# Minibinder design against a Hymenobacter lipocalin-like domain-containing protein

Target, a lipocalin-like domain-containing protein from Hymenobacter: MPRTIYLFLLSLLVFCSACKKEKEEAKPAPALEGRWEYKSTTEYTYDANGKVVSQKESVNPDPYHMDITTTTLTYIDARTNQPESYPSNIKREGDILYFLPGTSTKGQILNLTEHTLTLRYDNRWGNPGAALLYAFDEHYVR

Starting binder: MSEEERKELVENLKEFLEIIKRNAKDEDEEYIEAVKELEEIIKAVEENKPLSDLSKEKVEEMVEKLKRSTKYPPAHLAQLQLSLYSLIRQ

Folding the sequences together gives this model.
């Protein structure tokens, strides 16, 4: 192997590292905590093979926000700015948000950006023996 | 459905029932009707009996009764609705 190849390969490594450093400028992960405005729900139905066979957009006619802290989630009536329900205790583990007490209510975080949140509920969390048949994706903005 | 899966489903439905009862507003006729309907579903699952009269329309009607008669948190209500939908395919 010519010595010239080593110098050339070293230069390529430095160049690639420089490009990676420029592209590796990281932003902080978006926080789940804060106030989220409910926008809409996408309702899915699946066939036996897991393929979406219907999809319906709906909007809860009662406007609300979710106020999320590290340990609580509170639904706030957007018209009165008062709680609609008692605060839920919550626990986040990765992409899963648990609503306590108990284990049967979970939301999967499908999308979390600085300005958007999508939470999925599916029929298997409360009925673990079932195939995937139904899901609700709740869409939030801030 | 295995016996273990059925037992877990019963536990989950009983958990939803407890949440409903803690969040009741006035225990009006709609509340009483919805609670009784859910109790009948739980008993049928416990006894491994068919739910031949359960339909998407009946589940939606029960959910609407709960929305009006309780301060039920939307996440728990959504999960209850989805869980009941999955029983229609028995």
């Amino acid at each position: 192997m010519p010595r010239t190849i080593y110098l050339f390969l070293l230069s390529l490594l430095v160049f690639c590292s420089a490009c990676k450093k420029e592209k590796e400028e990281a932003k902080p992960a978006p926080a789940l905590e804060g106030r989220w405005e409910y926008k809409s729900t996408t309702e899915y139905t699946y066939d036996a093979n897991g393929k979406v066979v219907s999809q319906k957009e709906s909007v809860n006619p009662d406007p609300y926000h979710m106020d999320i802290t590290t340990t609580t989630l509170t639904y706030i009536d957007a018209r009165t700015n008062q709680p609609e329900s008692y605060p839920s205790n919550i626990k986040r583990e990765g992409d899963i948000l648990y609503f306590l007490p108990g284990t049967s209510t979970k939301g999967q975080i499908l999308n979390l950006t600085e300005h958007t949140l999508t939470l999925r509920y599916d029929n298997r969390w409360g009925n673990p023996g079932a195939a995937l048949l139904y899901a609700f994706d709740e869409h939030y903005v801030r | 459905m295995s016996e273990e899966e059925r037992k877990e489903l019963v536990e989950n439905l009983k958990e939803f029932l407890e949440i409903i009862k803690r969040n009741a507003k006035d225990e009006d006729e709609e509340y009483i009707e919805a609670v009784k309907e859910l109790e009948e579903i739980i008993k049928a699952v416990e006894e491994n009996k068919p739910l031949s009269d359960l339909s998407k329309e009946k589940v939606e009607e029960m959910v609407e009764k709960l929305k009006r008669s309780t301060k039920y948190p939307p996440a728990h209500l959504a999960q209850l609705q989805l869980s009941l939908y999955s029983l229609i395919r028995q």

All structures and binding changes described here came from computational predictions, and none was measured.

## Helix 1 and the approach to helix 4

With E5L, F16N and R22D, the binder's predicted affinity stayed about where it was, so the starting sequence remained the working design. L5 rested against target G129, which the glutamate had only grazed. N16 gave up the phenylalanine's packing on target S104, and D22 lost a marginal contact with target Y86 and P101.

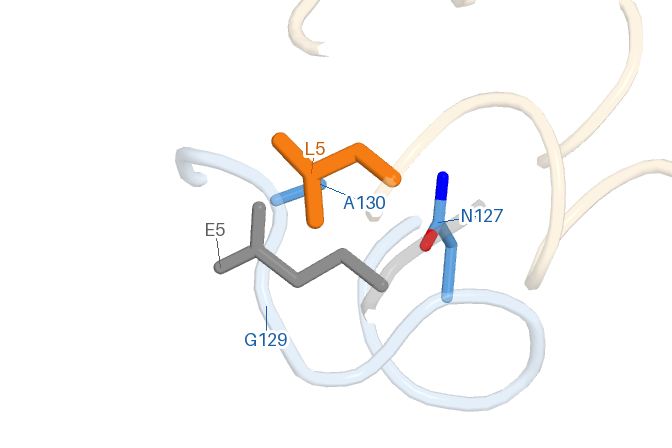
E5L near target N127, G129 and A130, with the old side chain in gray, the new one in orange and target residues in blue. Only one of the repeated predictions is pictured each time, with dashes for its possible hydrogen bonds; only those that persist from model to model count as bonds in the text.

Carrying E15H, A78F and Q79R, the binder was predicted to bind worse than the working design. H15 lost the glutamate's hydrogen bonds to target G102, T103 and S104. F78 added target Y121 to its contact with F136, while R79 left target T105 and D122 for Y75, F99 and W125. The whole pose shifted, perhaps to accommodate the larger helix 4 side chains.

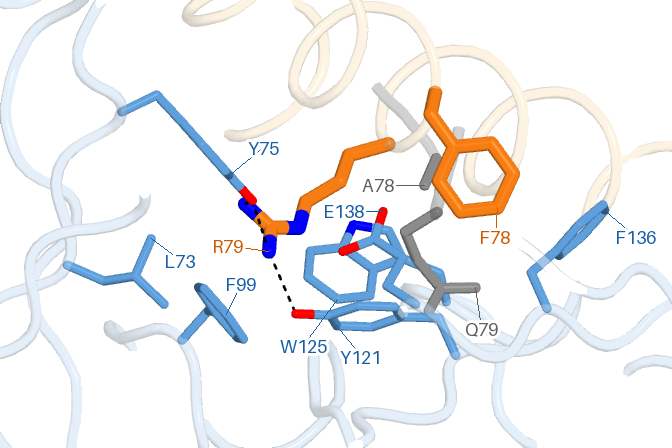
Q79R and A78F with target Y75, F99, Y121, W125 and F136.

In the modelled complex, the P73F, A75F and Y85I variant bound far less favorably. F73 lost the proline's packing on target S85, and I85 kept target Y134 but not F136. F75 touched more target residues than the alanine had, yet lost its backbone hydrogen bond to target Y75. Binder H76 also lost its hydrogen bond to target T105, suggesting that helix 4 sat less well.

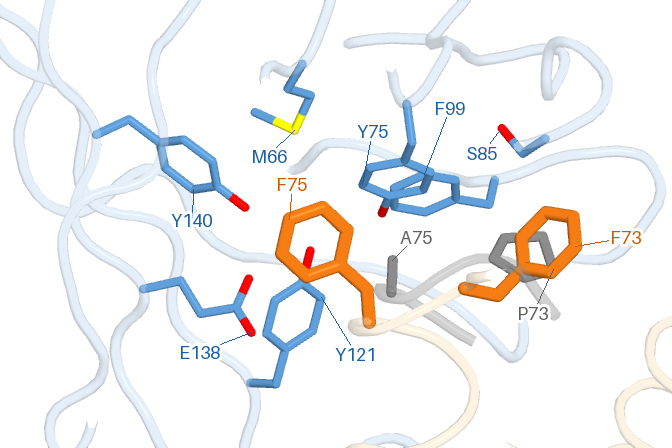
A75F and P73F with target Y75, S85, F99 and Y121.

## The middle of helix 4 and its flanks

L82E was expected to leave the target held far more weakly, and the variant could not be placed with confidence. The leucine had packed against target Y121, D122, N123, Y134, A135 and F136. Burying a carboxylate among those aromatic rings, close to an aspartate, would probably be costly.

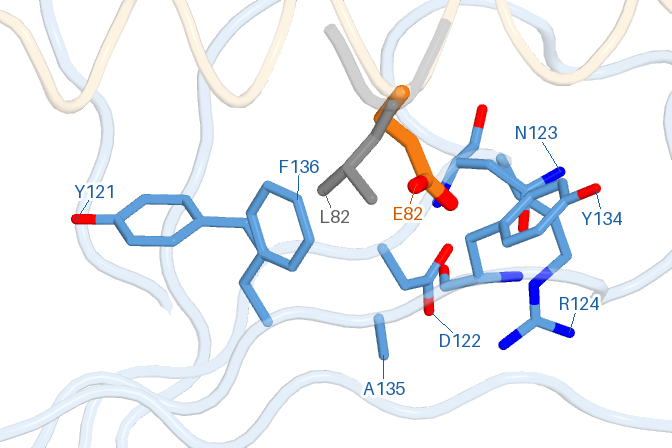
L82E laid onto the earlier design's pose, among target Y121, D122, N123, Y134 and F136.

With L9R, P73Y and Y85V, predicted affinity fell. R9 packed on target N127 as the leucine had, but Y73 only brushed target Y75 and S85. V85 scarcely reached target Y134 and lost F136. The short valine probably could not cover those rings as tyrosine did, although the mutations were not tested separately.

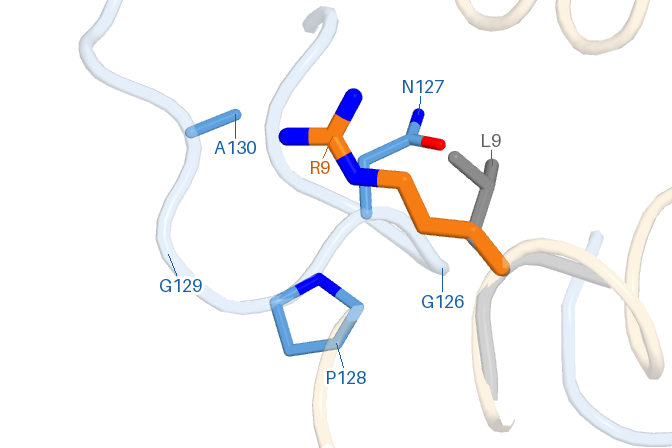
L9R beside target G126, N127 and P128.

Carrying L9Y, A75Y and L82F, the binder was predicted to bind far worse. Y9 added a contact with target G126. The tyrosine at binder position 75 kept the alanine's packing partners but lost the backbone hydrogen bond to target Y75, and F82 no longer reached target Y121 or D122. Either ring may have been too bulky for its site.

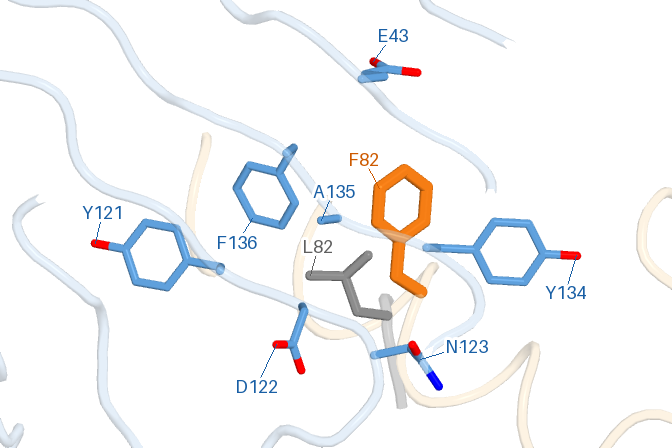
L82F among target Y121, D122, N123, Y134 and F136.

## Along the two contact helices

The N23L variant bound about as favorably as the working design in the modelled complex. Leucine packed on target Y86 just as asparagine had, so this helix 1 position did not appear to need a polar group.

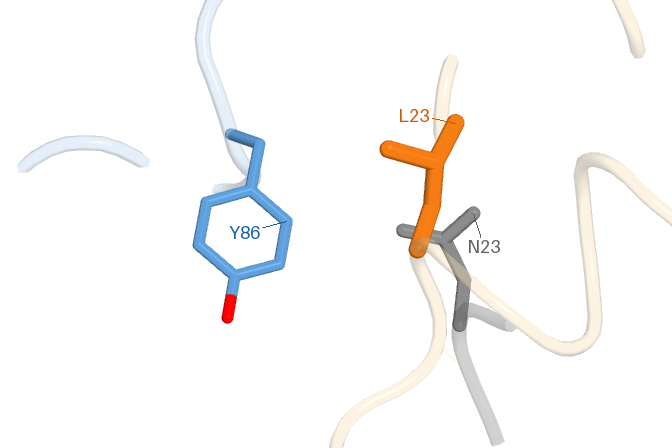
N23L next to target Y86.

With A78V, the target was expected to be held about equally tightly. The valine packed on target Y121 where the alanine had packed on F136, trading one aromatic neighbor of helix 4 for another.

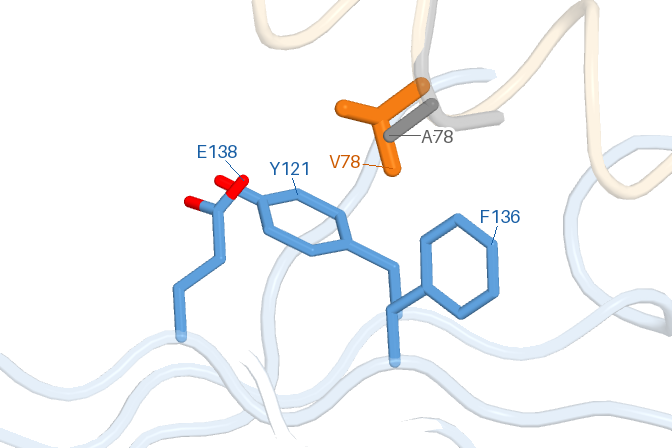
A78V with target Y121, F136 and E138.

E8Y, F16W and N23D together left predicted affinity essentially unchanged. Y8 and D23 kept the existing contacts with target P128 and Y86, respectively. W16 retained target S104, reached G126 and hydrogen-bonded to T105. Helix 1 thus had room for larger rings, though this combination brought no net benefit.

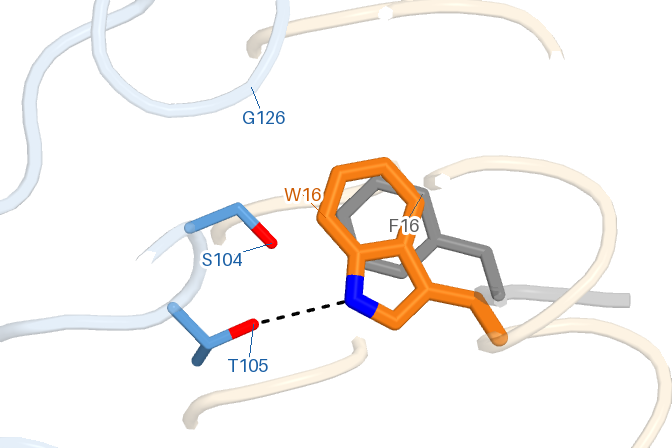
F16W with target S104, T105 and G126.

Carrying S55T, A75P and R89H, the binder was predicted to bind like the working design. Loop position 55 made no lasting target contact with either residue, and H89 lost the arginine's packing on target L133. P75 kept the packing on target Y75, F99 and Y121 without the backbone hydrogen bond, which proline cannot donate. That bond therefore looked dispensable, making bulk the likelier problem with the earlier aromatic replacements.

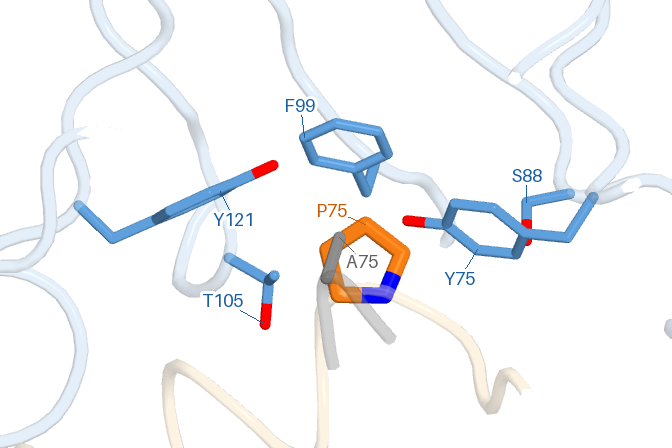
A75P with target Y75, F99 and Y121.

In the modelled complex, the E15K variant bound about as favorably as the working design. Lysine lost the glutamate's hydrogen bonds to the backbone of target G102 and T103 and to S104. Those bonds may have been worth little, as is common where water competes for them. This also made E15H a less likely cause of the earlier decline.

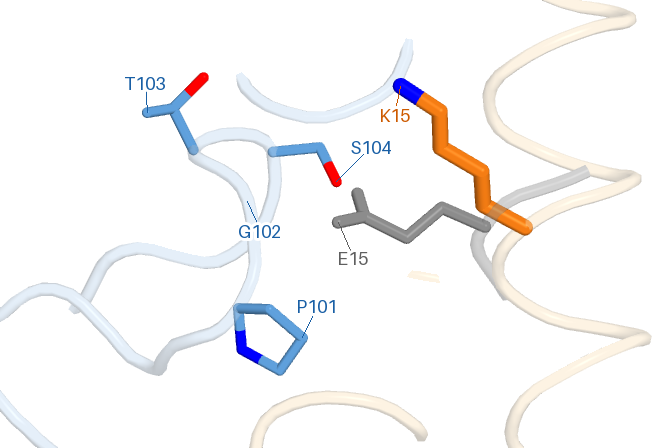
E15K beside target G102, T103 and S104.

## Helix 4, the tail and their neighbors

R89E was expected to hold the target more tightly, and this variant became the working design. The arginine, just past helix 4, had packed on target L133, whereas the glutamate made no stable contact. Elsewhere, binder N12 gained packing on target G126, and binder K56 on target Y134. The contacts did not clearly explain the gain; an indirect effect of reversing the charge was one possibility.

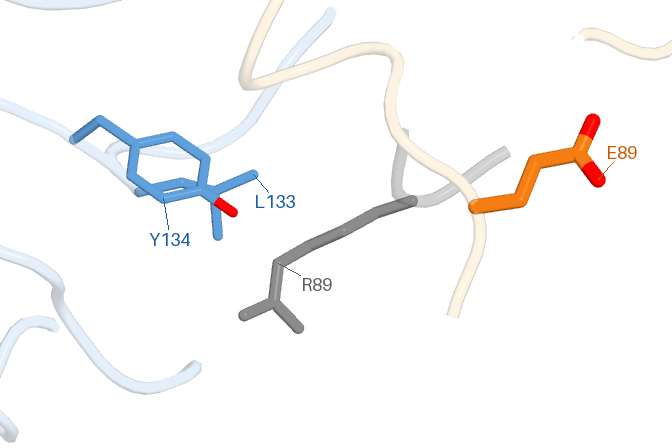
R89E near target L133 and Y134.

With L82M, predicted affinity fell below that of the new working design. Methionine touched the same target residues as leucine, but binder N12 and K56 lost their newly gained packing. Hydrophobicity alone seemed insufficient here, and the branched, less flexible leucine probably fitted the pocket better.

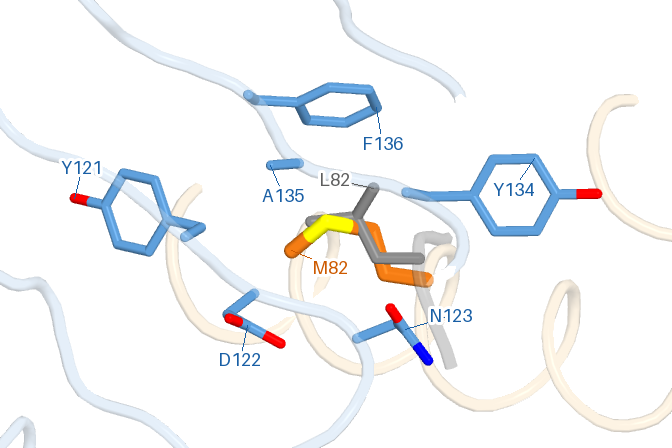
L82M among target Y121, D122, N123, Y134 and F136.

Carrying E8I, the binder was predicted to bind much like the working design. Isoleucine packed on target P128, as glutamate and tyrosine had, suggesting that this helix 1 contact was indifferent to side-chain chemistry.

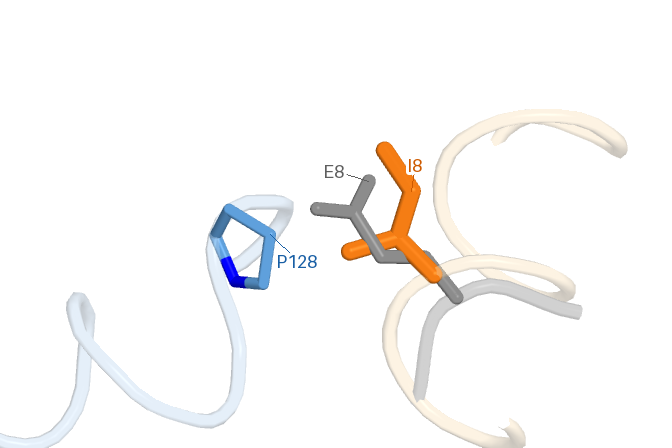
E8I against target P128.

The P74N, L82P and Y85R variant bound far less favorably in the model and yielded no reliable pose. The original residues had packed on target Y75, the pocket around Y121, and the Y134 and F136 rings, respectively. A proline in the middle of helix 4 probably disrupted its backbone, but the other mutations could also have contributed.

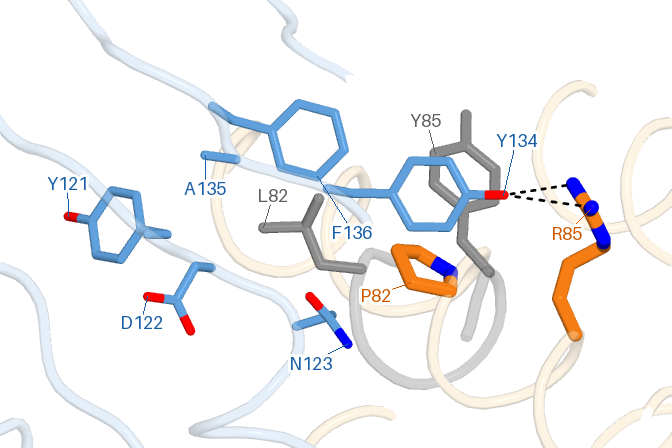
L82P and Y85R with target Y121, N123, Y134 and F136.

## Contacts around target T105 and N127

With E5Y, the target was expected to be held more weakly. Tyrosine packed on target G129 as glutamate did in the working design, and binder N12 lost its packing on target G126. The ring may have nudged helix 1, though the contacts offered little explanation.

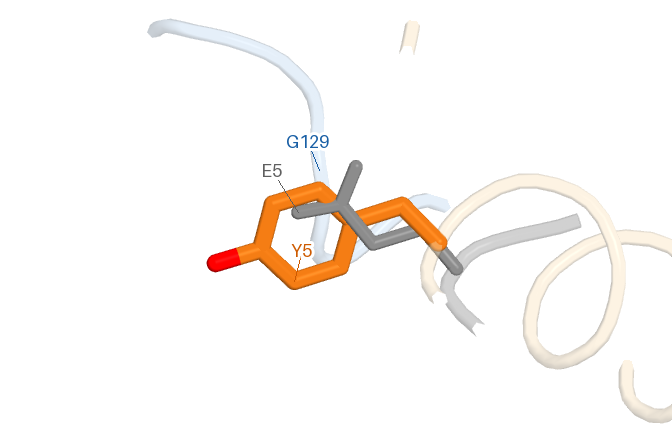
E5Y against target G129.

With F16Q, K56A and H76L, predicted affinity dropped sharply. Q16 left target S104 and only grazed T105, while A56, in helix 3, lost target Y134. L76 lost the histidine's packing on target F99 and T105 and its hydrogen bond to T105. Earlier variants had tolerated the absence of the contacts at 16 and 56, which made H76L the main suspect without isolating it.

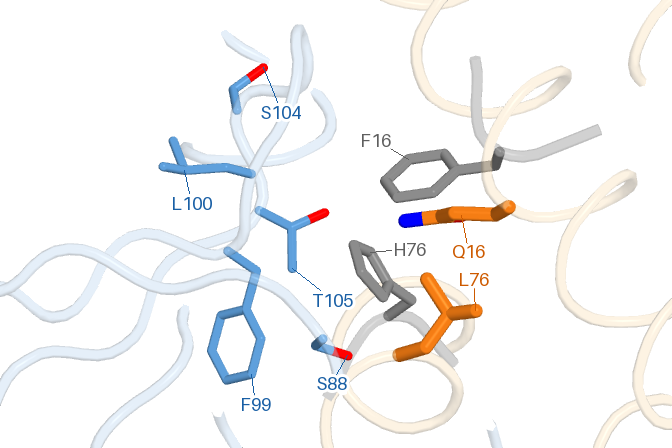
H76L and F16Q with target F99, S104 and T105.

Carrying L87A, the binder was predicted to bind like the working design. Both side chains only skimmed target N127, so this helix 4 leucine apparently added little. New hydrogen bonds from binder E89 to target Y134 and from binder Q90 to target N127 brought no net gain.

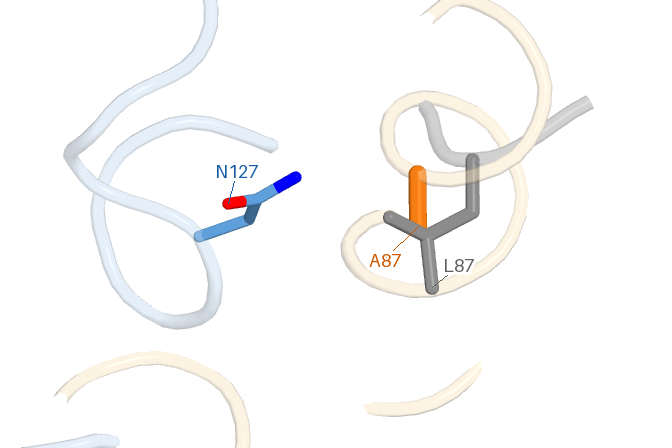
L87A near target N127.

In the modelled complex, the F16Y, Y72F and Q79M variant bound more favorably, and it became the working design. Y16 hydrogen-bonded to target S104 in place of the phenylalanine's packing, and F72 lost a faint contact with target S85. M79 gave up the glutamine's hydrogen bond to the backbone of target D122 but packed on Y121 and W125 as well as T105. A flexible nonpolar side chain plausibly suited those rings, although the gain belonged to the mutations as a set.

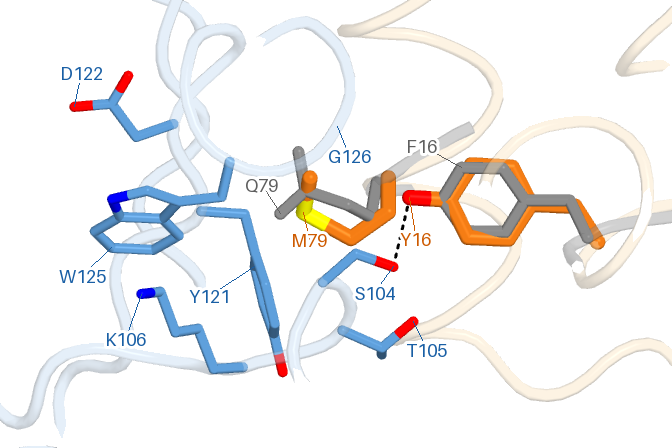
Q79M and F16Y with target S104, T105, Y121, D122 and W125.

## The resulting interface

The best design carried R89E, F16Y, Y72F and Q79M. It had a confidently modelled interface and was predicted to bind far better than the starting binder.

Its sequence: MSEEERKELVENLKEYLEIIKRNAKDEDEEYIEAVKELEEIIKAVEENKPLSDLSKEKVEEMVEKLKRSTKFPPAHLAMLQLSLYSLIEQ

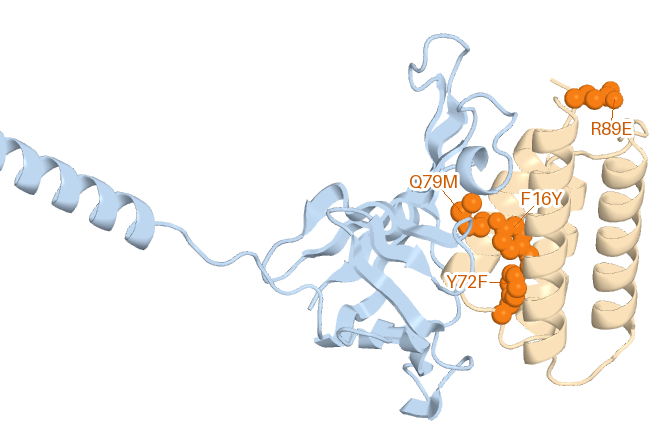
The whole final complex, with the target in pale blue, the binder in pale orange and side chains that differ from the start as orange spheres.

The predictions favored an intact helix 4 laid across the target's aromatic residues. Binder L82 had the clearest requirement: leucine in the pocket lined by target Y121, Y134 and F136, where methionine alone weakened predicted binding and glutamate did so severely. Evidence from combined mutations supported a compact alanine or proline at binder 75, histidine at 76 against target F99 and T105, methionine at 79 against target Y121 and W125, and tyrosine at 85 over target Y134 and F136. Alanine and valine both served at binder 78.

Helix 1 was more permissive, accepting varied side chains at 8, 15, 16 and 23. The best design anchored it to target S104 through binder N12 and Y16. In the tail, glutamate was favored over arginine at 89, for no clear structural reason.

The predictions argued against charge, proline or a ring at binder 82, aromatic bulk at 73 and 75, replacing Y85, and tyrosine at 5, though only the L82E and E5Y cases among these were isolated. Extra contacts alone were a poor guide to predicted affinity, and preserving the fit of helix 4 appeared to matter more.